Side-chain changes in a minibinder against a Leeuwenhoekiella protein

The target is the viral A-type inclusion protein from Leeuwenhoekiella, or possibly one domain of it: MNIFNKCLVVFACITLSASMSSCDANAALRDQYNTLFTEVIAIHDEIMPEMGKLTELQEQLQAQDSMTPAQQEILDKLKETDRSMMSWMHDFTDTYVKDRTPVAKMTAAELKENIEGLETELDEVKELRDFTNESIALAQKNLN

The starting design is a minibinder of 68 residues: SEEEEMEKKFEDMLEKALKMGKKKGLTEEQLEKFKKKAEDAMKNFGGNPTNKIERYINFKLMIAPFVL

Folding the sequences together gives this model.
């Protein structure tokens, strides 16, 4: 392949890239938004079956005639987990669901702002999952 | 019985949510997917319609236009 053929290949790559960019500048951002939104919800949905265990463990601790200080601390942690889950759903709904601009109508600036927020939400919902699993594990170990 | 009362309470909650979803413009396919998820969630909570499951169902209803 000589210099002219190399130039033609480079030119074709440049023109192809430019054509793809001109189709819809926000398509990649909408895909990123939808992927993040879906992942946040999927992790939240992973935690939901654990909410039944939270209730069962609290009932077991509270059914005792008395609790040790260690057991009271575990009960407080389980109650904090319940509050954190309810608060997360409320705050997420207020921020990303209530009166939301349809994704197809969001500007690039709106998409980028929401993507940053959803990246933070993804970290937060993972922390909530970890806290939930830790609280359940502590209670199960104590009641075992 | 207590089990019959819990089942009726869940059915009432779900019926209200489905009516709300219809008013909000959810398609029949979205409503059916929502209904299945609500029924699965109730099963995971041991069939007890608590304030927690009601809040979860309302949350799923609000996000349904975006994920279902």
């Amino acid at each position: 392949m000589n210099i002219f053929n190399k130039c033609l290949v480079v030119f074709a790559c440049i023109t192809l890239s430019a054509s793809m960019s001109s189709c819809d500048a926000n398509a990649a951002l909408r895909d990123q938004y939808n992927t993040l939104f879906t992942e946040v919800i999927a992790i939240h949905d992973e935690i939901m079956p654990e909410m039944g265990k939270l209730t069962e463990l609290q009932e077991q601790l509270q059914a005792q005639d008395s609790m040790t200080p260690a057991q009271q601390e575990i009960l407080d942690k389980l109650k904090e987990t319940d509050r954190s889950m309810m608060s997360w759903m409320h705050d997420f709904t207020d921020t990303y669901v209530k009166d939301r601009t349809p994704v197809a109508k969001m500007t690039a600036a709106e998409l980028k702002e929401n993507i940053e927020g959803l990246e933070t939400e993804l970290d937060e919902v993972k922390e909530l999952r970890d806290f939930t699993n830790e609280s359940i594990a502590l209670a199960q170990k104590n009641l075992n | 019985s207590e089990e019959e009362e819990m089942e009726k309470k869940f059915e009432d909650m779900l019926e209200k949510a489905l009516k709300m979803g219809k008013k909000k413009g959810l398609t029949e396919e979205q409503l059916e997917k929502f209904k299945k998820k609500a029924e699965d969630a109730m099963k995971n909570f041991g069939g007890n319609p608590t304030n927690k499951i009601e809040r979860y169902i309302n949350f799923k209803l609000m996000i349904a236009p975006f994920v279902l």

The site on the target is mostly helical. Its nonpolar residues include Phe37, Ile41, Met48, Met51, Trp88, Met89, Phe92 and Val97, and its charged ones are Asp45, Asp82 and Arg100. The binder meets it mainly with its third helix. All binding outcomes here are predicted from computed structures of the two proteins together, and none is measured. Mutations are always in the binder, and each design is made from and compared with the best design so far, initially the starting one.

What happens when Tyr56 is changed to Asn? This third-helix tyrosine rests against the target's His44 and Met48 and hydrogen bonds to Asp45. The design is predicted to bind far more weakly, and it has no reliable placement on the target. Asparagine can form hydrogen bonds, but it is probably too short to replace the ring's packing and reach.

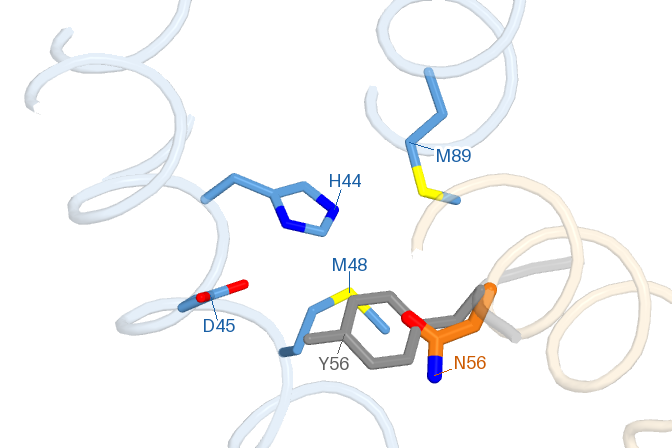
Tyr56 to Asn, with the old side chain gray, the new one orange, and target His44, Asp45, Met48 and Met89 blue. Here and below, any dashes link polar atoms that lie close in one sampled model; the discussion ignores those that don't recur across predictions.

How do Lys52 to Asn, Phe59 to Trp and Lys60 to His fare together? All lie in the third helix. Lys52 touches target Met51, hydrogen bonds to Thr55 and forms a salt bridge with Asp82. Phe59 sits among target Ile41, His44, Trp88, Met89 and Phe92, while Lys60 pairs with target Asp45. The predicted effect is strongly negative, leaving the binding arrangement uncertain. Lost charge pairing or crowding by tryptophan could each contribute.

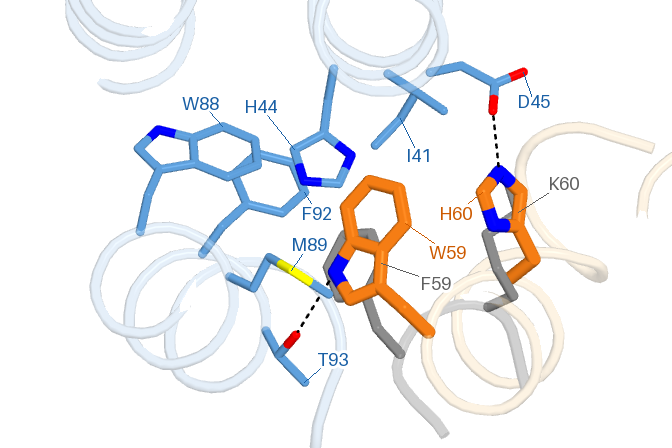
Phe59 to Trp and Lys60 to His, near target Ile41, His44, Asp45 and Trp88.

What does Phe66 to Leu do? At the end of the third helix, Phe66 lies against target Phe37, Val97 and Arg100. Predicted affinity is much lower, and no dependable complex emerges. Leucine is also hydrophobic, so this patch may need the particular flat shape of phenylalanine.

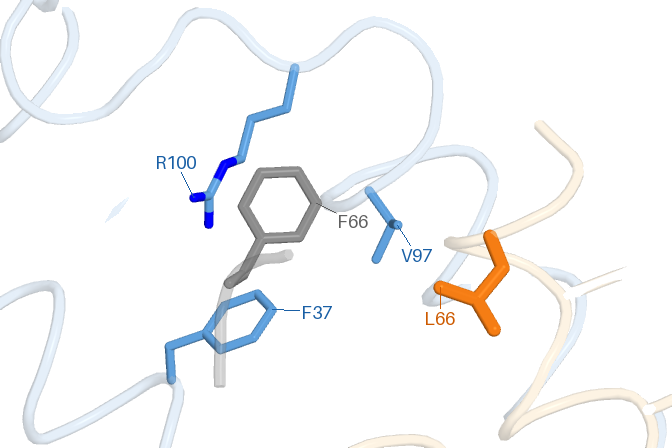
Phe66 to Leu, overlaid on the earlier pose beside target Phe37, Val97 and Arg100.

How does Met62 to Ile affect binding? Met62, in the third helix, touches target Thr93. The variant is a far poorer predicted binder, with no trustworthy contacts to inspect. A stiffer, branched side chain may fit badly in this version of the interface, though the contact with Thr93 hardly explains so large an effect.

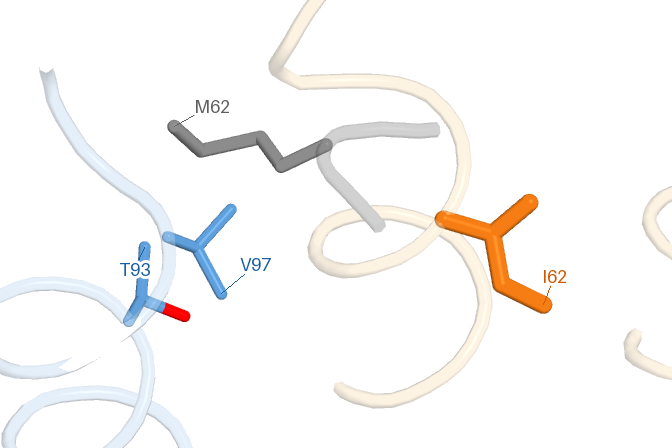
Met62 to Ile, overlaid on the earlier pose beside target Thr93 and Val97.

What about Tyr56 to Arg, which replaces the ring beside target His44, Asp45 and Met48? This is predicted to weaken binding greatly, and the binder's position becomes unclear. Arginine could in principle pair with Asp45, but its flexible, charged chain is probably a poor substitute for aromatic packing.

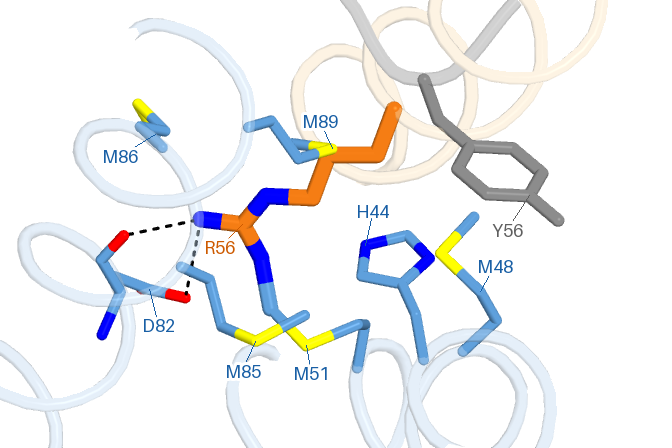
Tyr56 to Arg, with target His44, Met48, Met51 and Asp82.

What comes of combining Asn44 to Ile, Tyr56 to Leu and Phe59 to Met? The binder's Asn44, in its second helix, touches target Pro49, while the two rings share target His44 and cover neighboring nonpolar surface. Predicted affinity is far lower, without a well-defined complex. Losing both rings is a plausible cause, although the three mutations cannot be separated.

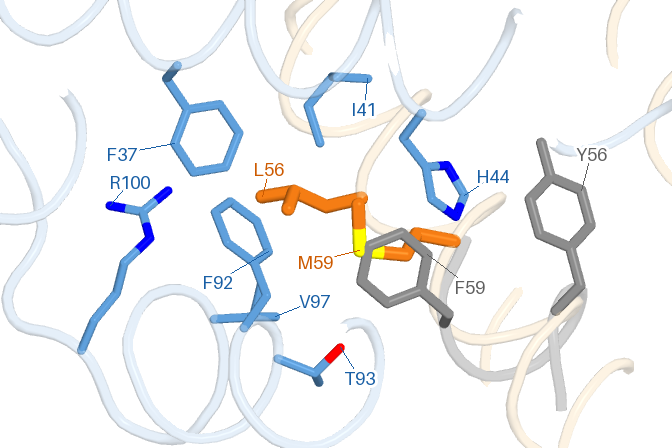
Phe59 to Met and Tyr56 to Leu, with target Phe37, Ile41, His44 and Phe92.

What does Phe59 to Leu do on its own? The phenyl ring occupies the pocket formed by target Ile41, His44, Trp88, Met89 and Phe92. The predicted effect is large and negative, and the new contacts are uncertain. Leucine likely fills less of the pocket and gives up ring-to-ring interactions with its aromatic walls.

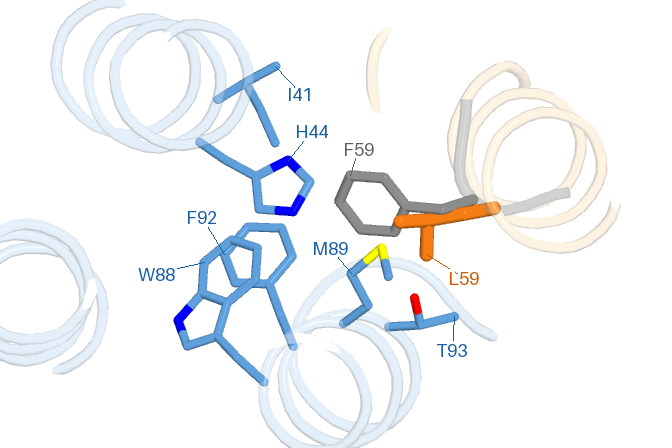
Phe59 to Leu, overlaid on the earlier pose among target Ile41, His44, Trp88, Met89 and Phe92.

How does the binder respond to Phe45 to Thr? From the second helix, Phe45 leans on target Met48 and Met51. The design is predicted to bind more weakly and cannot be placed reliably. Methionines pack well against aromatic rings, and a small, polar threonine presumably offers them less.

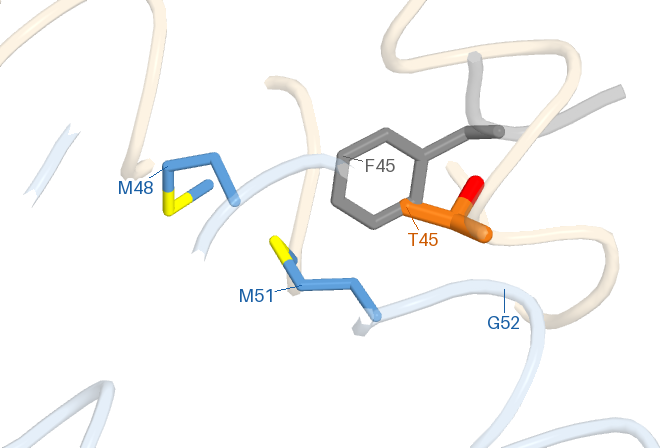
Phe45 to Thr, beside target Met48, Met51 and Gly52.

What follows from Lys52 to Ala, Tyr56 to Leu and Val67 to Tyr? Lys52 and Tyr56 make polar links to target Asp82 and Asp45 respectively, and Val67, in the binder's tail, touches target Phe37. The result is a much poorer predicted binder whose docking is unresolved. Neither alanine nor leucine can keep those links, which may matter, and the new tyrosine's own effect is unknown.

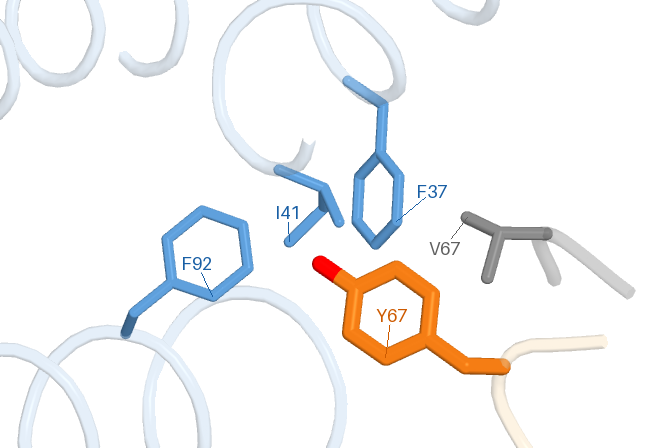
Val67 to Tyr, overlaid on the earlier pose near target Phe37, Ile41 and Phe92.

Where do Phe45 to Ser, Lys52 to Glu and Phe66 to Lys lead? Phe45 covers target Met48 and Met51, Lys52 pairs with target Asp82, and Phe66 meets target Phe37, Val97 and Arg100. The predicted effect is negative, with no settled arrangement. Two rings are gone, and like charges may repel, glutamate near Asp82 and lysine near Arg100.

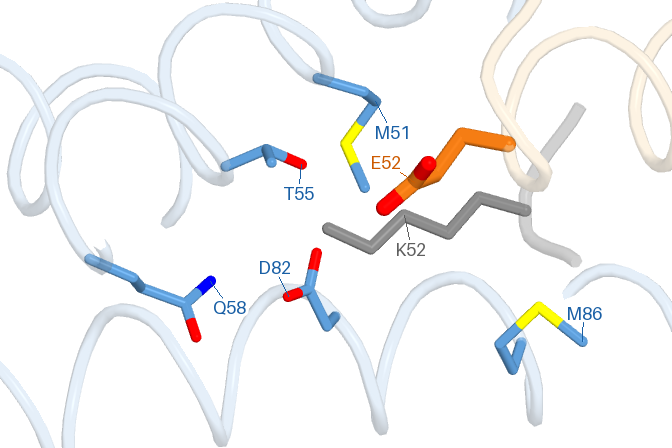
Lys52 to Glu, with target Met51, Thr55 and Asp82.

How do Tyr56 to Leu, Phe59 to Arg and Ile63 to Val perform? The two rings adjoin target His44, and Ile63, a helical turn beyond Phe59, touches target Ile41 and Val97. Together they are predicted to weaken binding sharply, and the complex is too uncertain to read. Placing a charge in a largely nonpolar pocket is probably costly, but this design does not isolate that cost.

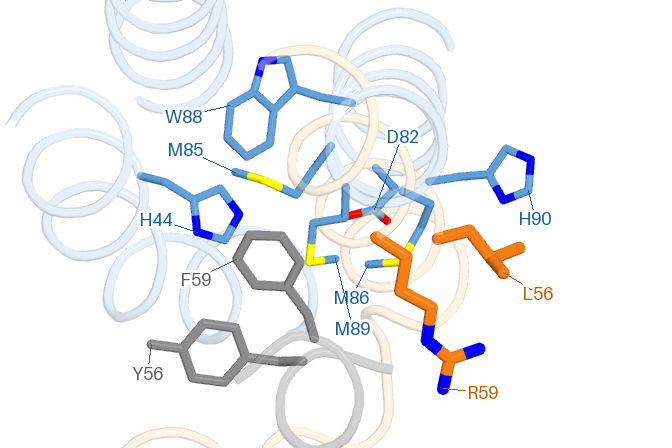
Phe59 to Arg and Tyr56 to Leu, overlaid on the earlier pose with target His44, Met85, Trp88 and Met89.

What is the effect of Asn44 to Met, at the position touching target Pro49? Predicted affinity is about the same, so the mutation is not kept. Methionine still meets Pro49 and also reaches target Met48, which suggests that an extra contact need not bring a benefit.

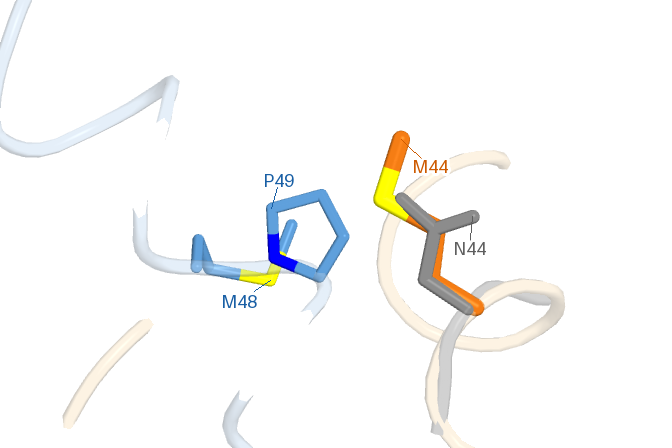
Asn44 to Met, beside target Met48 and Pro49.

What happens with Lys52 to Met, Ile53 to Gly and Phe66 to Ala? Lys52 engages target Met51, Thr55 and Asp82, its neighbor Ile53 makes no consistent contact with the target, and Phe66 covers target Phe37, Val97 and Arg100. This is a poorer predicted binder, lacking a clear bound position. Glycine may loosen the third helix and alanine removes a ring, so the methionine cannot be judged here.

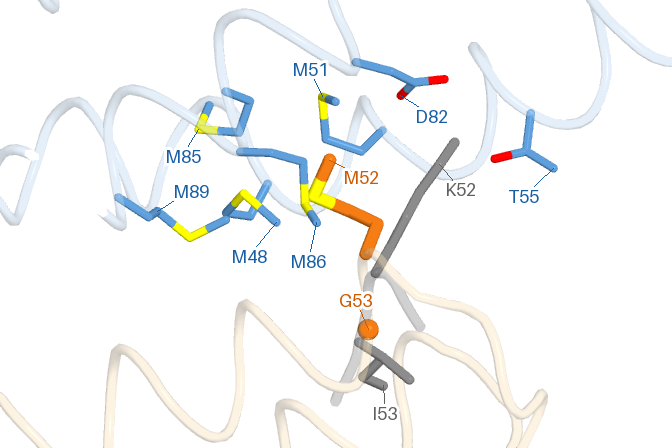
Lys52 to Met and Ile53 to Gly, with target Met48, Met51, Asp82 and Met86.

What happens with Asn44 to Ala, Lys52 to Met and Ile63 to Val? Asn44 touches target Pro49, Lys52 engages target Met51, Thr55 and Asp82, and Ile63 meets target Ile41 and Val97. The design is predicted to bind far more tightly and becomes the best design so far, carrying all three mutations forward. Ala44 and Val63 keep their predecessors' partners. Met52 gives up the polar bonds and nestles among target Met48, Met51, Asp82, Met85 and Met86. Elsewhere, Phe45 gains target Gly52 and Val67 gains target Ile41. A flexible, nonpolar chain plausibly suits this methionine-rich patch better than lysine, but the credit belongs to the three mutations as a set.

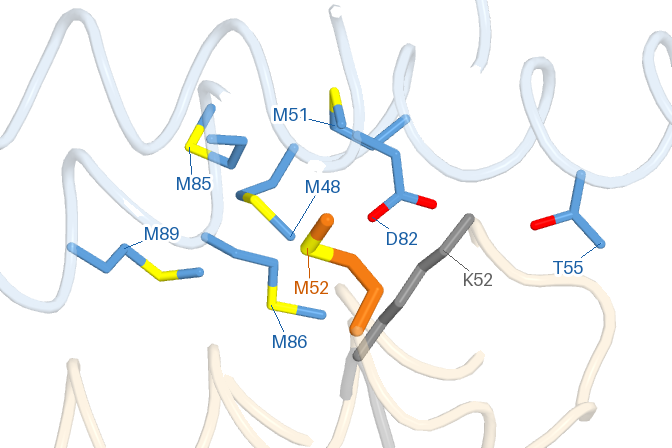
Lys52 to Met, among target Met48, Met51, Asp82, Met85 and Met86.

How do Leu18 to Ala, Val63 back to Ile and Phe66 to Ala affect this design? Leu18, in the first helix, has no regular partner on the target. Val63 touches target Ile41 and Val97, and Phe66 now rests on target Phe37 and Arg100. Predicted affinity is much lower. Ala18 stays off the interface, Ile63 retains only Ile41, and Ala66 only Phe37. Packing also disappears between Lys60 and target Asp45, and between Val67 and target Ile41. Removing the ring may loosen this end of the interface, though the other mutations could share the blame.

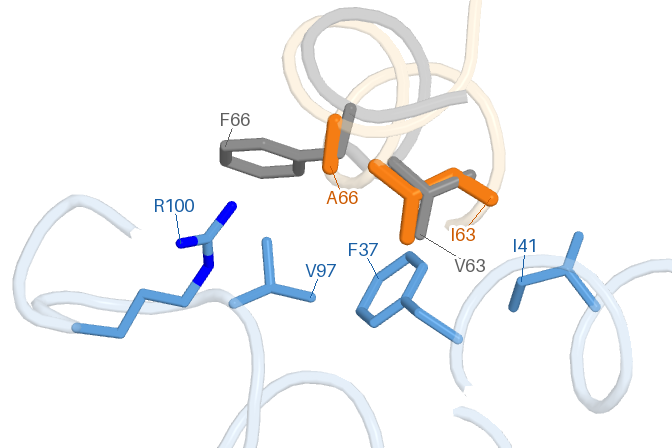
Phe66 to Ala and Val63 to Ile, with target Phe37, Ile41, Val97 and Arg100.

What do Met52 to Gln, Phe59 to Val and Phe66 to Trp bring? The old residues occupy, in order, the target's methionine patch, its pocket around Trp88, and the surface at its Phe37 and Arg100. The predicted effect is strongly negative, and no convincing complex forms. Glutamine may be too polar, valine too small or tryptophan too bulky.

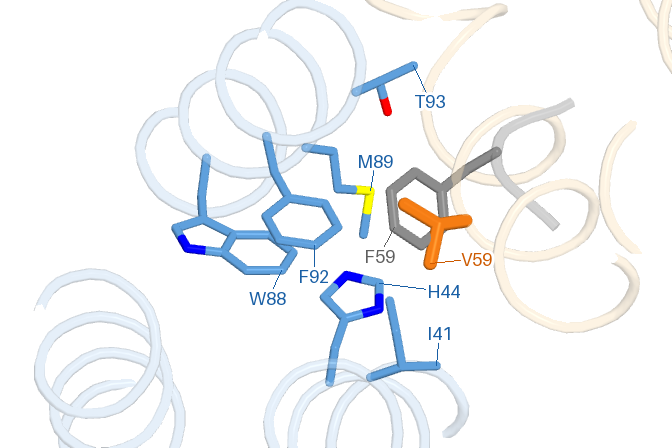
Phe59 to Val, among target Ile41, His44, Trp88, Met89 and Phe92.

What about Asn51 to Ala, Met52 to Arg and Tyr56 to Gln? In the third helix, Asn51 only grazes target Met86, Met52 fills the methionine patch, and Tyr56 meets target His44, Asp45 and Met48. The design is predicted to bind much more weakly, with its placement in doubt. Two packing side chains become strongly polar, and any attraction between arginine and target Asp82 apparently fails to compensate.

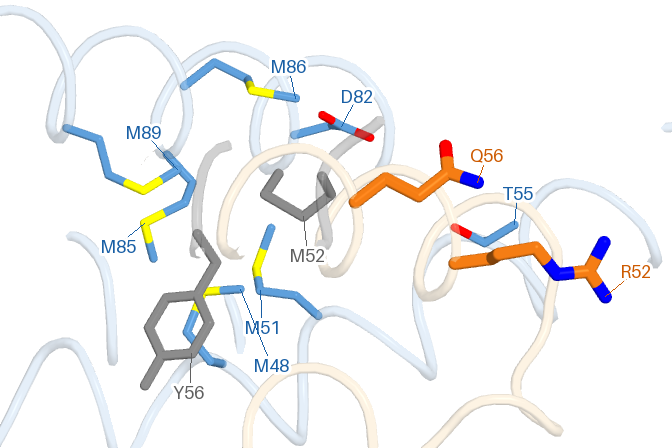
Met52 to Arg and Tyr56 to Gln, overlaid on the earlier pose with target Met48, Met51, Asp82 and Met86.

What does Met62 to Ile do alongside Ala44, Met52 and Val63? Here Met62 touches target Thr93 and Val97. The mutation is predicted to strengthen binding and is kept. Ile62 contacts only Val97, but Val63 gains target Phe37, Val67 gains target Thr38, and the backbone of the binder's Leu68 hydrogen bonds to that threonine. The shorter side chain may let the binder's end settle closer. The same mutation has a strongly negative predicted effect in the starting design, so its value seems to depend on the other changes, perhaps the smaller neighbor at position 63.

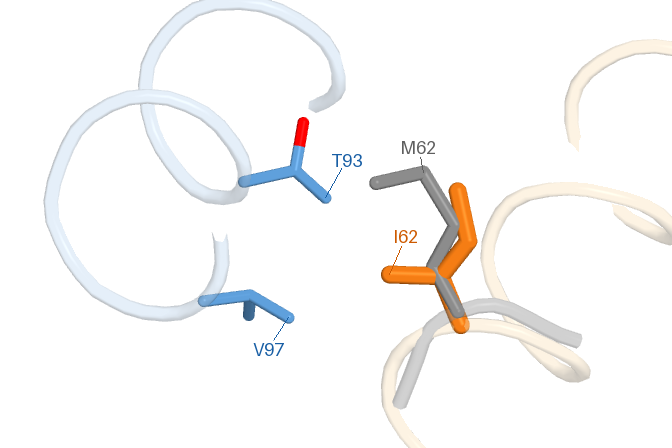
Met62 to Ile, beside target Thr93 and Val97.

The best design overall combines Asn44 to Ala, Lys52 to Met, Met62 to Ile and Ile63 to Val. Its interface is modeled with confidence, and its predicted affinity is far higher than that of the starting design.

Its sequence is: SEEEEMEKKFEDMLEKALKMGKKKGLTEEQLEKFKKKAEDAMKAFGGNPTNMIERYINFKLIVAPFVL

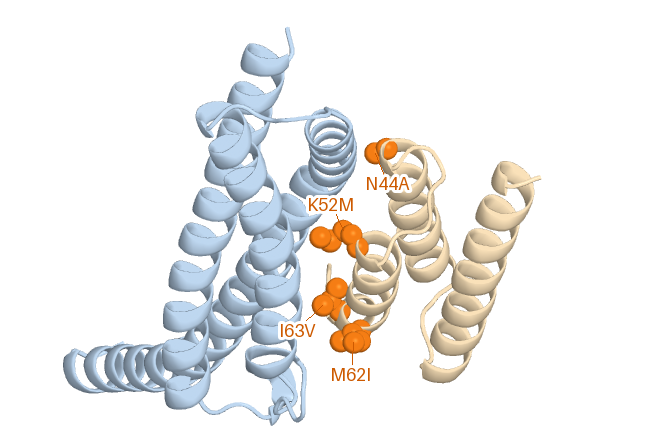
The whole final complex, with the target pale blue, the binder pale orange and the side chains that differ from the start as orange spheres.

Against this target, the predictions favor a largely nonpolar helical face built around aromatic side chains. The binder's Phe59 fills the pocket at target Trp88 and Phe92, Tyr56 combines packing with a hydrogen bond to target Asp45, Phe66 covers target Phe37 and Arg100, and Phe45 lies on target Met48 and Met51. Every single replacement tried at these positions lowers predicted affinity, even hydrophobic leucine at 59 or 66.

Around those rings, the predictions favor Met52 in the target's methionine patch together with the small Ala44 and Val63, and Ile62 in that setting. Lys60 keeps a salt bridge to target Asp45, and Val67 and Leu68 extend the interface to target Thr38, although none of these three is tested alone. The predictions argue against trading the rings for smaller or charged side chains, and against assuming that a mutation keeps its effect when its neighbors change.